# Designing an antibody Fv against an Alloprevotella DUF4369 protein

The target is a DUF4369 domain-containing protein from Alloprevotella.

Target sequence: MRVFTTLLLLLISHSINAQQPFKGKFYSKSNHITLVLDLYESSIEVPGYSFLGKMNGYMKGNSSGDLYGVWLIVTHKVQANKATLRFVNDIGADTQEVEFTINSDGTYSYKAIGKNFIKKAIGRRLESIPALLKFELIGD

Starting Fv: VH: QVQLVQSGAEVKKPGASVKVSCKASGYTFTKHFLHWVRQAPGQGLEWMGYIFPDVGFTKYNEKFKGKATMTSDTSASTAYMELSSLRSDDTAVYYCARSLRGKIPNLYWGQGTTVTVSS VL: DIVMTQSPSTLSASVGDRVTITCKASQSIGSYLAWYQQKPGKAPKLLISDASSLQSGVPSRFSGSGSGTEFTLTISSLQPDDFATYFCQQAHSSPATFGQGTKLEIK

Modelled complex:
């Protein structure tokens, strides 16, 4: 009579980000928006705004038609799989609070909190970008 | 229209501290970076740092870390810079200045505050 | 830190002269260079941003040129109001550093 020992495997169902899951270059393919982060130290130079010193990150589009202006991170708070970010516009006028959350599939959900002040340019008009975006890590 | 009005001249002894104010008007104070720049007598200009008043985000020139503390009172549209442990080489005119949007450096300047440190 | 070196330190000139002031950066700053004018007892006044962009209200006799590490400010025909100290500032990297200044004096 043979007794079979069942090995219990804990499935880690999440994509493996580095030990620092809120560090890297993130891309929203459907919106053509890039988000560059380091929420563990102020290591990010913002293109065209290096005189502001190193920051925790920025967000910009491929063009103004994707995202109008460059948005700079001025505060962050990481709690488990969620980062709360506050962006300021490089042109002036607006701030935006955002929740950036790691999903179980290793993608990241972006959610604008409150009114959505982040715009894209359509001709001579500014229109809100979607309040909900999806990002994928594409580099370091 | 954009105006930055600074507090008056100060005379201090070594070891004291001083707090310079910069009251803003003509723009949305909380939504623009505000810089501090100093000029020692007969000398050039030195950038000290900036504050983003909405959340009190600051960056300092390493030279002035521990010497200068930049704060703001958003309800009064006023920025402050405190200098601690004053020495005679802290004698200078201290300017607040606001950058124009984008990549344009400081366009709007306060009138300056003279701080004199002497025994 | 990026060191900005101006030349000359002092310049004597007469009304009507063409004046050129040079600013050299210790590393490339692209075109992220500003020029300021300062008169005694006054705050600096921004003349030129992005190496060559003239600010609104600045007389057209002022011009700026250069990129990378070497920049010039030119006053094509000096006027009495132009006797002042001039500073360059790089806006490329933190800390945003200034040149030591060029004092433009009446001859």
């Amino acid at each position: 009579m043979r007794v079979f020992t069942t090995l219990l495997l804990l499935l880690i169902s999440h994509s493996i980000n580095a030990q620092q899951p809120f560090k890297g270059k993130f891309y929203s393919k459907s919106n053509h928006i890039t988000l560059v982060l380091d929420l563990y130290e102020s290591s990010i130079e913002v293109p065209g705004y290096s005189f502001l010193g190193k920051m925790n990150g920025y967000m910009k589009g491929n063009s103004s038609g994707d995202l109008y202006g460059v948005w700079l991170i001025v505060t962050h708070k990481v709690q488990a799989n969620k980062a709360t970010l506050r962006f300021v516009n490089d042109i002036g006028a607006d701030t935006q609070e955002v929740e950036f959350t790691i999903n179980s599939d290793g993608t990241y959900s972006y959610k604008a909190i409150g009114k959505n002040f982040i715009k894209k340019a359509i001709g001579r008009r500014l229109e809100s970008i979607p309040a909900l975006l999806k990002f994928e890590l594409i580099g370091d | 229209q954009v105006q930055l009005v600074q507090s008056g001249a100060e005379v201090k002894k070594p070891g004291a501290s001083v707090k310079v104010s910069c009251k803003a008007s003509g723009y949305t104070f909380t939504k623009h970076f505000l810089h501090w720049v100093r000029q020692a007598p007969g000398q050039g200009l030195e950038w000290m740092g900036y504050i983003f008043p909405d959340v009190g985000f600051t960056k300092y020139n390493e030279k002035f870390k521990g010497k200068a503390t930049m704060t703001s009172d958003t309800s009064a549209s006023t920025a402050y810079m405190e200098l601690s442990s004053l020495r005679s080489d802290d004698t200078a005119v201290y300017y607040c200045a606001r950058s124009l949007r984008g990549k344009i450096p400081n366009l709007y300047w306060g009138q300056g505050t003279t701080v004199t440190v002497s025994s | 830190d990026i060191v900005m070196t101006q030349s000359p330190s002092t310049l004597s000139a007469s009304v009507g002269d063409r004046v050129t002031i040079t600013c050299k950066a210790s590393q490339s700053i692209g075109s992220y260079l500003a020029w300021y004018q300062q008169k005694p007892g006054k705050a600096p006044k921004l003349l030129i941003s992005d190496a060559s962009s003239l600010q609104s209200g600045v007389p057209s006799r002022f011009s700026g040129s250069g990129s990378g590490t070497e920049f010039t400010l030119t006053i094509s025909s000096l006027q009495p109001d132009d006797f002042a100290t001039y500073f360059c500032q790089q806006a490329h990297s933190s800390p945003a550093t200034f040149g030591q200044g060029t004092k433009l004096e009446i001859k």

Binder residues carry H: or L: for the heavy or light chain, and target residues have no prefix. Numbering is sequential along each chain.

The site includes a stretch from Glu45 to Met55, containing Phe51 and Leu52, a strand surface bearing Leu72, Val74, Arg86, Val88 and Thr95, and a helical turn at Asp90 to Gly92. All structures and outcomes here are computed, and none is measured. Each round mutates the best design so far, the incumbent.

## Round 1: H:Tyr50 and L:Ser94

Judged against the starting design, the variant with glutamate in place of H:Tyr50 and proline in place of L:Ser94 has a far looser predicted hold. Originally, the tyrosine rests against Leu52 and hydrogen-bonds to its backbone, while the serine pairs backbone to backbone with Ser50.

The variant cannot be placed reliably on the target, so its contacts are unknown. Glutamate brings charge toward a hydrophobic residue, and proline lacks a backbone NH, so either could be responsible.

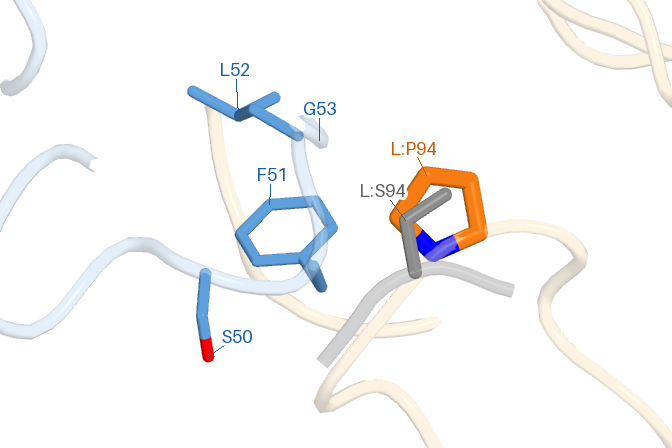
Proline in place of L:Ser94 near Ser50 and Phe51, with the old side chain gray, the new one orange and target residues blue. In every panel, a dashed line is a polar contact in that particular model; the description keeps to bonds found in a majority of the models.

## Round 2: H:Ile104 and L:Ala91

For glycine in place of H:Ile104 and tryptophan in place of L:Ala91, the computed call is better. Alanine only grazes Phe51, whereas the broad indole packs against it. Isoleucine has no stable contact, and glycine just brushes Phe51. Added packing and added room may both help, and both mutations carry forward.

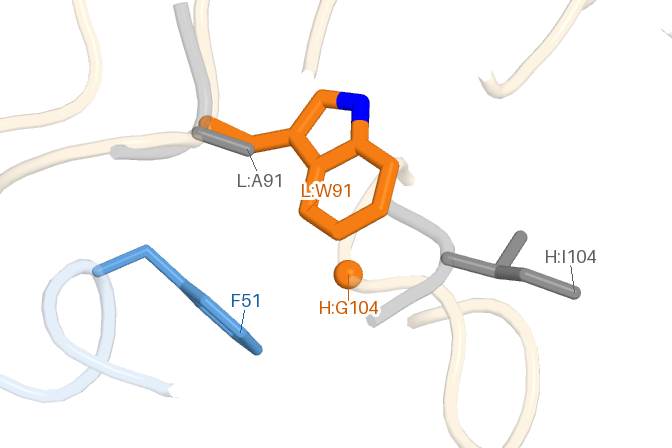
Tryptophan in place of L:Ala91 and glycine in place of H:Ile104, with Phe51.

## Round 3: H:Phe57 and H:Gly104

The expected effect of threonine in place of H:Phe57 and tryptophan in place of H:Gly104 is much weaker binding. Phenylalanine covers Met55 and Val74, and threonine exchanges that packing for a hydrogen bond to the Val74 backbone. Tryptophan, despite its bulk, only skims Phe51. Lost hydrophobic cover or a crowded loop could explain the drop.

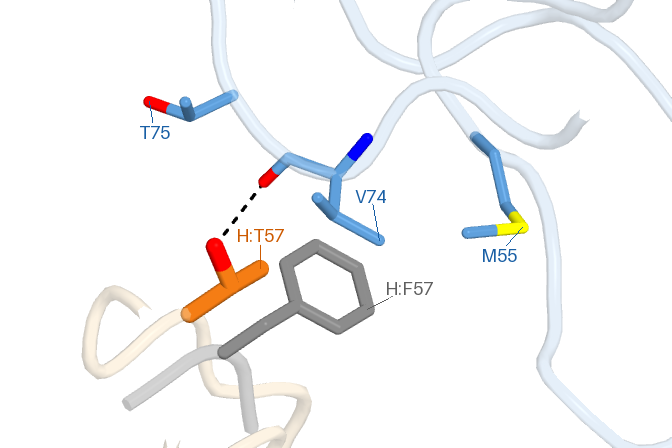
Threonine in place of H:Phe57, with Met55, Val74 and Thr75.

## Round 4: H:Lys31

With tyrosine in place of H:Lys31, the Fv is predicted to bind worse. Lysine lies against Ala93, and tyrosine reaches both Gly92 and Ala93. These contacts do not explain the loss, but they show that a wider footprint need not help.

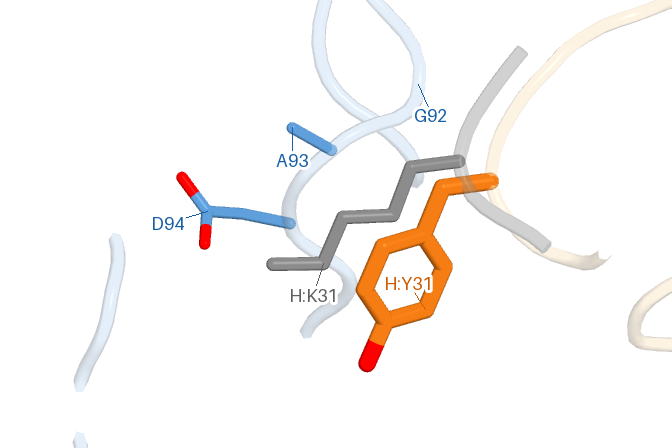
Tyrosine in place of H:Lys31, with Gly92, Ala93 and Asp94.

## Round 5: L:His92

It would seem that asparagine in place of L:His92 leaves modelled affinity lower. A backbone hydrogen bond with Phe51 gives way to glancing contact with Ser50 and Phe51. Since that bond joins main-chain atoms, the side chain may act indirectly, by shaping CDR-L3.

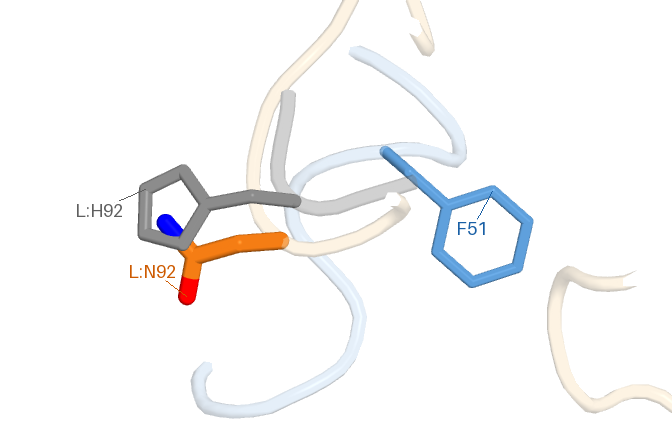
Asparagine in place of L:His92, beside Phe51.

## Round 6: L:Tyr32 and L:Trp91

All told, serine in place of L:Tyr32 and lysine in place of L:Trp91 leave predicted binding about the same. Serine loses a faint contact with Gly48, lysine still packs against Phe51, and H:Lys103 gains contact with Tyr49. Lysine's methylene chain may stand in for the ring, suggesting that reach matters more than aromaticity here. The round 2 design remains the incumbent.

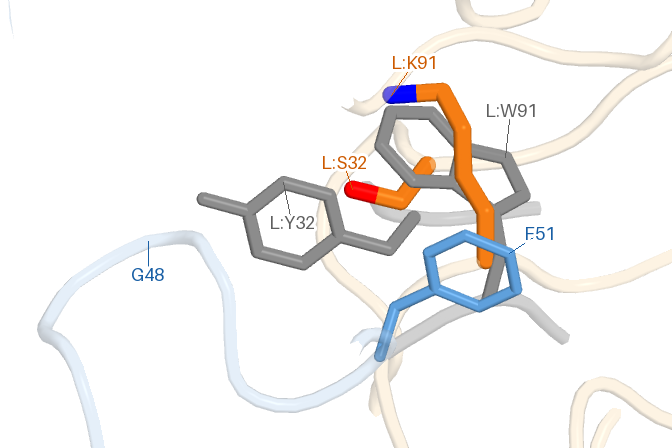
Lysine in place of L:Trp91 and serine in place of L:Tyr32, with Gly48 and Phe51.

## Round 7: H:Asp54

Judged against the incumbent, isoleucine in place of H:Asp54 gives a far looser computed hold. Aspartate forms a salt bridge with Arg86, whereas isoleucine leans on Thr95. H:Lys103 again picks up Tyr49, but the new packing apparently cannot repay the loss of the charge pair.

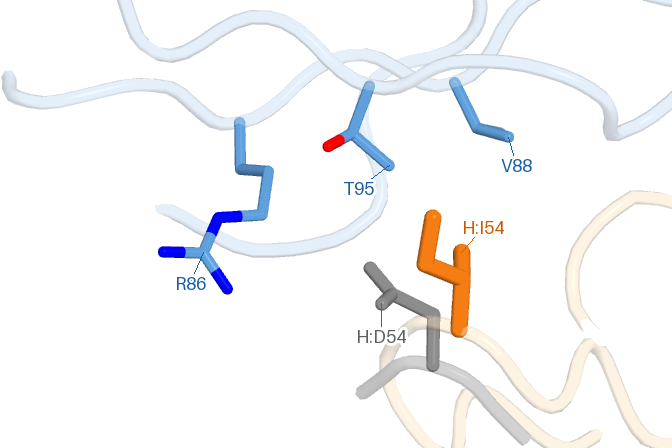
Isoleucine in place of H:Asp54, with Arg86, Val88 and Thr95.

## Round 8: H:Asp54

For glutamate in place of H:Asp54, the prediction is better binding. Glutamate keeps the Arg86 salt bridge and adds both packing and a hydrogen bond with Thr95. One extra methylene plausibly lets the acid serve two partners. The mutation joins the incumbent.

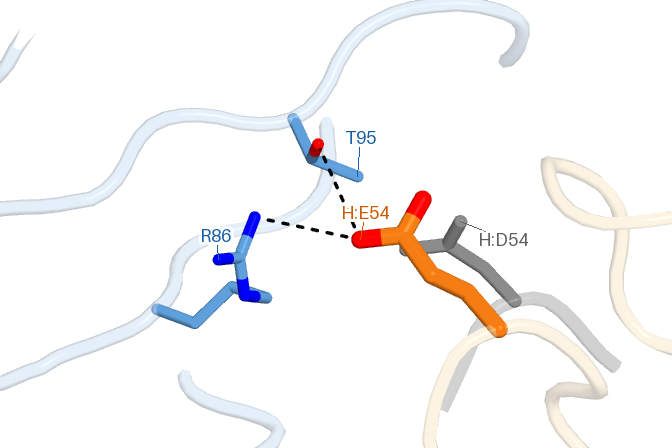
Glutamate in place of H:Asp54, with Arg86 and Thr95.

## Round 9: H:Lys103 and L:Ser94

The expected effect of glycine in place of H:Lys103 and asparagine in place of L:Ser94 is weaker binding. Lysine lies along Tyr49 and Phe51, while glycine scarcely reaches Phe51 and Leu52. Asparagine keeps serine's packing against Phe51 and adds Gly53, but loses the backbone bond with Ser50. Either loss may outweigh the gains, which include L:Tyr32 settling against Gly48.

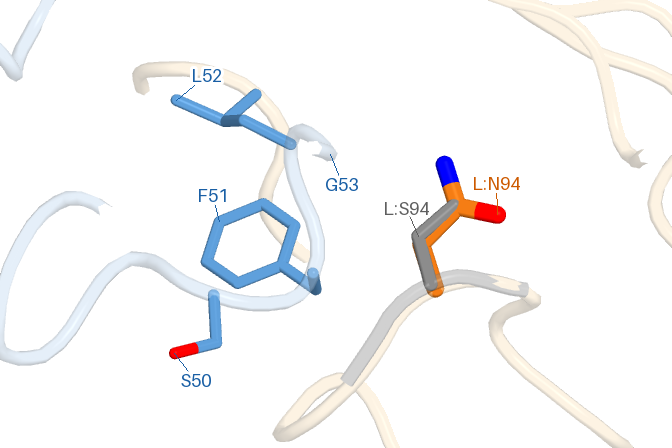
Asparagine in place of L:Ser94, with Ser50 through Gly53.

## Round 10: H:Lys31 and L:His92

With serine in place of H:Lys31 and tyrosine in place of L:His92, the Fv is modelled as binding worse. In this incumbent, lysine touches Ala93 and hydrogen-bonds to Thr95. Serine keeps the Ala93 contact but bonds to that residue's backbone instead. Tyrosine preserves the backbone bond with Phe51. The Thr95 bond may be missed, though the two mutations cannot be separated.

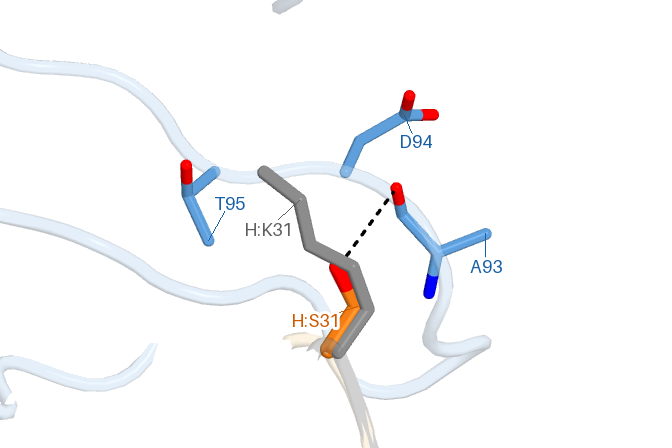
Serine in place of H:Lys31, with Ala93, Asp94 and Thr95.

## Round 11: H:Gly104

Valine in place of H:Gly104 would seem to leave predicted affinity lower. Glycine's marginal contact with Phe51 disappears, and valine finds no lasting partner. So small a contact change explains little; a branched residue may restrict a loop shape that glycine permits.

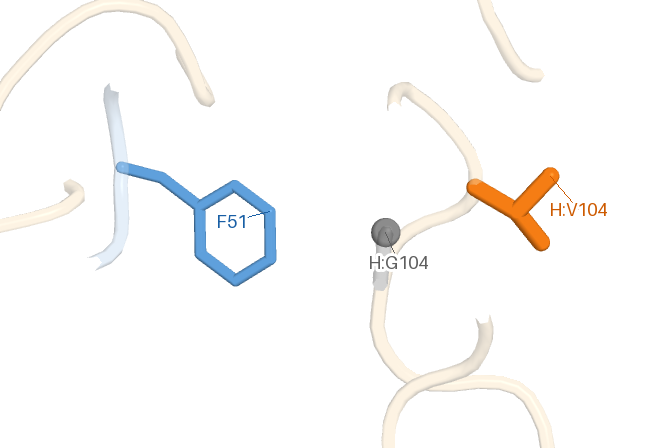
Valine in place of H:Gly104, with Phe51.

## Round 12: H:Ser99 and L:Ser93

All told, arginine in place of both H:Ser99 and L:Ser93 gives stronger computed binding. H:Ser99 has no consistent contact, but H:Arg99 reaches Phe51. L:Ser93 only grazes Ser50 and Phe51, but L:Arg93 forms a salt bridge with Glu45. H:His32 also comes to rest on Ala93. Length and complementary charge may both contribute, and the pair is kept.

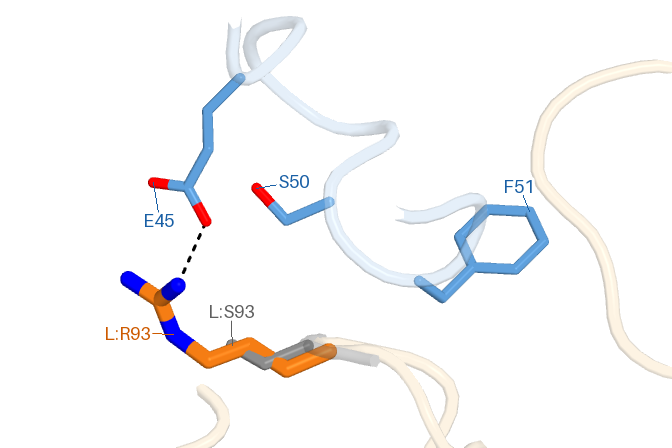
Arginine in place of L:Ser93, with Glu45, Ser50 and Phe51.

## Round 13: H:Pro105

Judged against the incumbent, valine in place of H:Pro105 gives a far firmer predicted hold. Neither residue keeps contact with the target. Elsewhere, H:Gly102 gains a backbone hydrogen bond to Asp90, while H:Lys103 leaves Tyr49 and L:His92 loses its bond with Phe51, so those two contacts appear dispensable. Removing proline's constraint may let CDR-H3 settle more favorably. Valine carries forward.

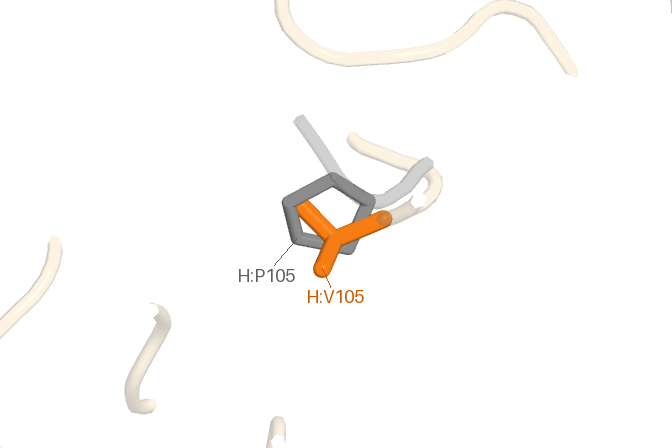
Valine in place of H:Pro105, with no target residue near enough to draw.

## Round 14: H:Gly104 and L:Ser94

For leucine in place of H:Gly104 and asparagine in place of L:Ser94, the computed call is far worse. Leucine packs against Phe51, which glycine only brushes, and H:Phe33 and H:Tyr50 join it there. Asparagine stays against Phe51 and replaces serine's main-chain pairing with hydrogen bonds to the Ser50 and Phe51 backbones. L:Trp91 also gains a backbone bond to Ser50.

However, H:Phe33 loses Val88 and H:Gly102 loses Asp90. Gathering around Phe51 may come at the expense of the rest of the site.

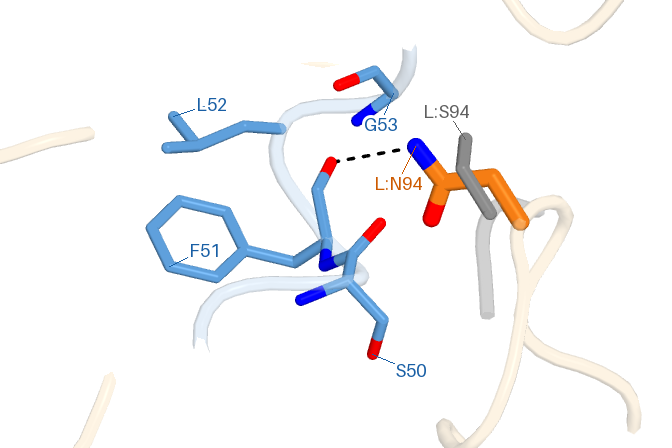
Asparagine in place of L:Ser94, with Ser50, Phe51, Leu52 and Gly53.

## Round 15: H:Arg101

The expected effect of leucine in place of H:Arg101 is much weaker binding. Arginine lies against Ile91 and hydrogen-bonds to its backbone, while leucine hardly reaches it. Even a hydrophobic target residue has a polar backbone, and arginine's length and donor groups probably let it use both features.

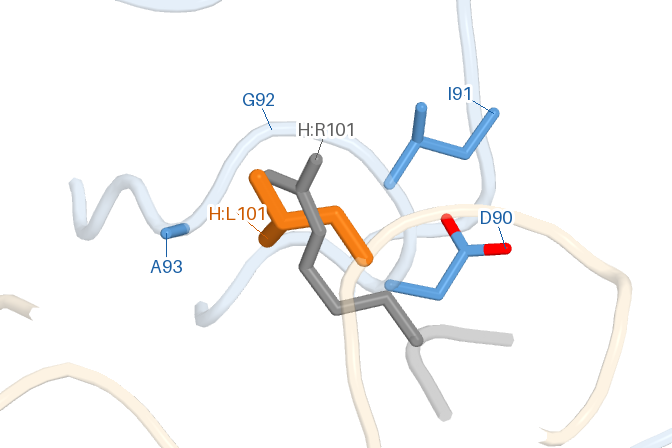
Leucine in place of H:Arg101, with Asp90 through Ala93.

## What the target wants from a binder

The best design comes from round 13 and is predicted to bind far better than the start, with a confidently modelled interface. It carries H:Glu54, H:Arg99, H:Gly104, H:Val105, L:Trp91 and L:Arg93.

Final Fv: VH: QVQLVQSGAEVKKPGASVKVSCKASGYTFTKHFLHWVRQAPGQGLEWMGYIFPEVGFTKYNEKFKGKATMTSDTSASTAYMELSSLRSDDTAVYYCARRLRGKGVNLYWGQGTTVTVSS VL: DIVMTQSPSTLSASVGDRVTITCKASQSIGSYLAWYQQKPGKAPKLLISDASSLQSGVPSRFSGSGSGTEFTLTISSLQPDDFATYFCQQWHRSPATFGQGTKLEIK

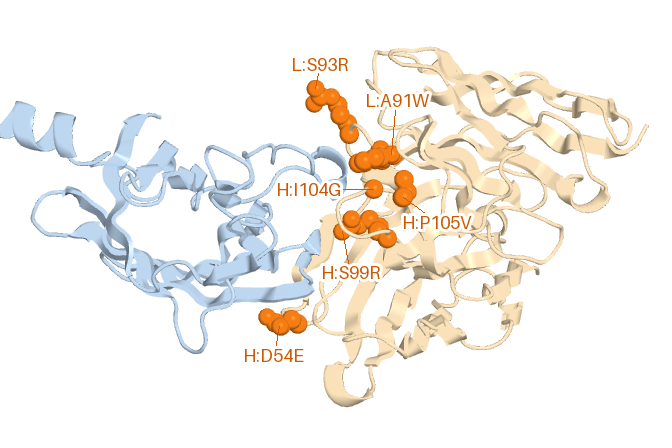
The final complex, with the target pale blue, the binder pale orange and side chains that differ from the start as orange spheres.

The predictions favor a hydrophobic center. Aromatic H:Phe33, H:Tyr50, H:Phe52 and H:Phe57 cover Leu52, Met55, Leu72, Val74 and Val88, while long side chains at L:91 and H:99 reach Phe51.

Around it, they favor complementary charges, most clearly an acid at H:54 facing Arg86, preferably glutamate. In the final model, L:Arg93 also pairs with Glu45 and H:Arg99 with Asp90. Long hydrogen-bond donors suit H:31 and H:101, which meet Thr95 and Ile91. The backbones of L:Ser94 and H:Gly102 bond to Ser50 and Asp90.

The predictions also favor glycine at H:104, valine over proline at H:105 and histidine over asparagine at L:92, perhaps through loop shape. They argue against bulk at H:104, against aliphatic replacements at H:54 or H:101, and, less certainly because the mutations come in pairs, against disturbing H:Tyr50, H:Phe57 or L:Ser94.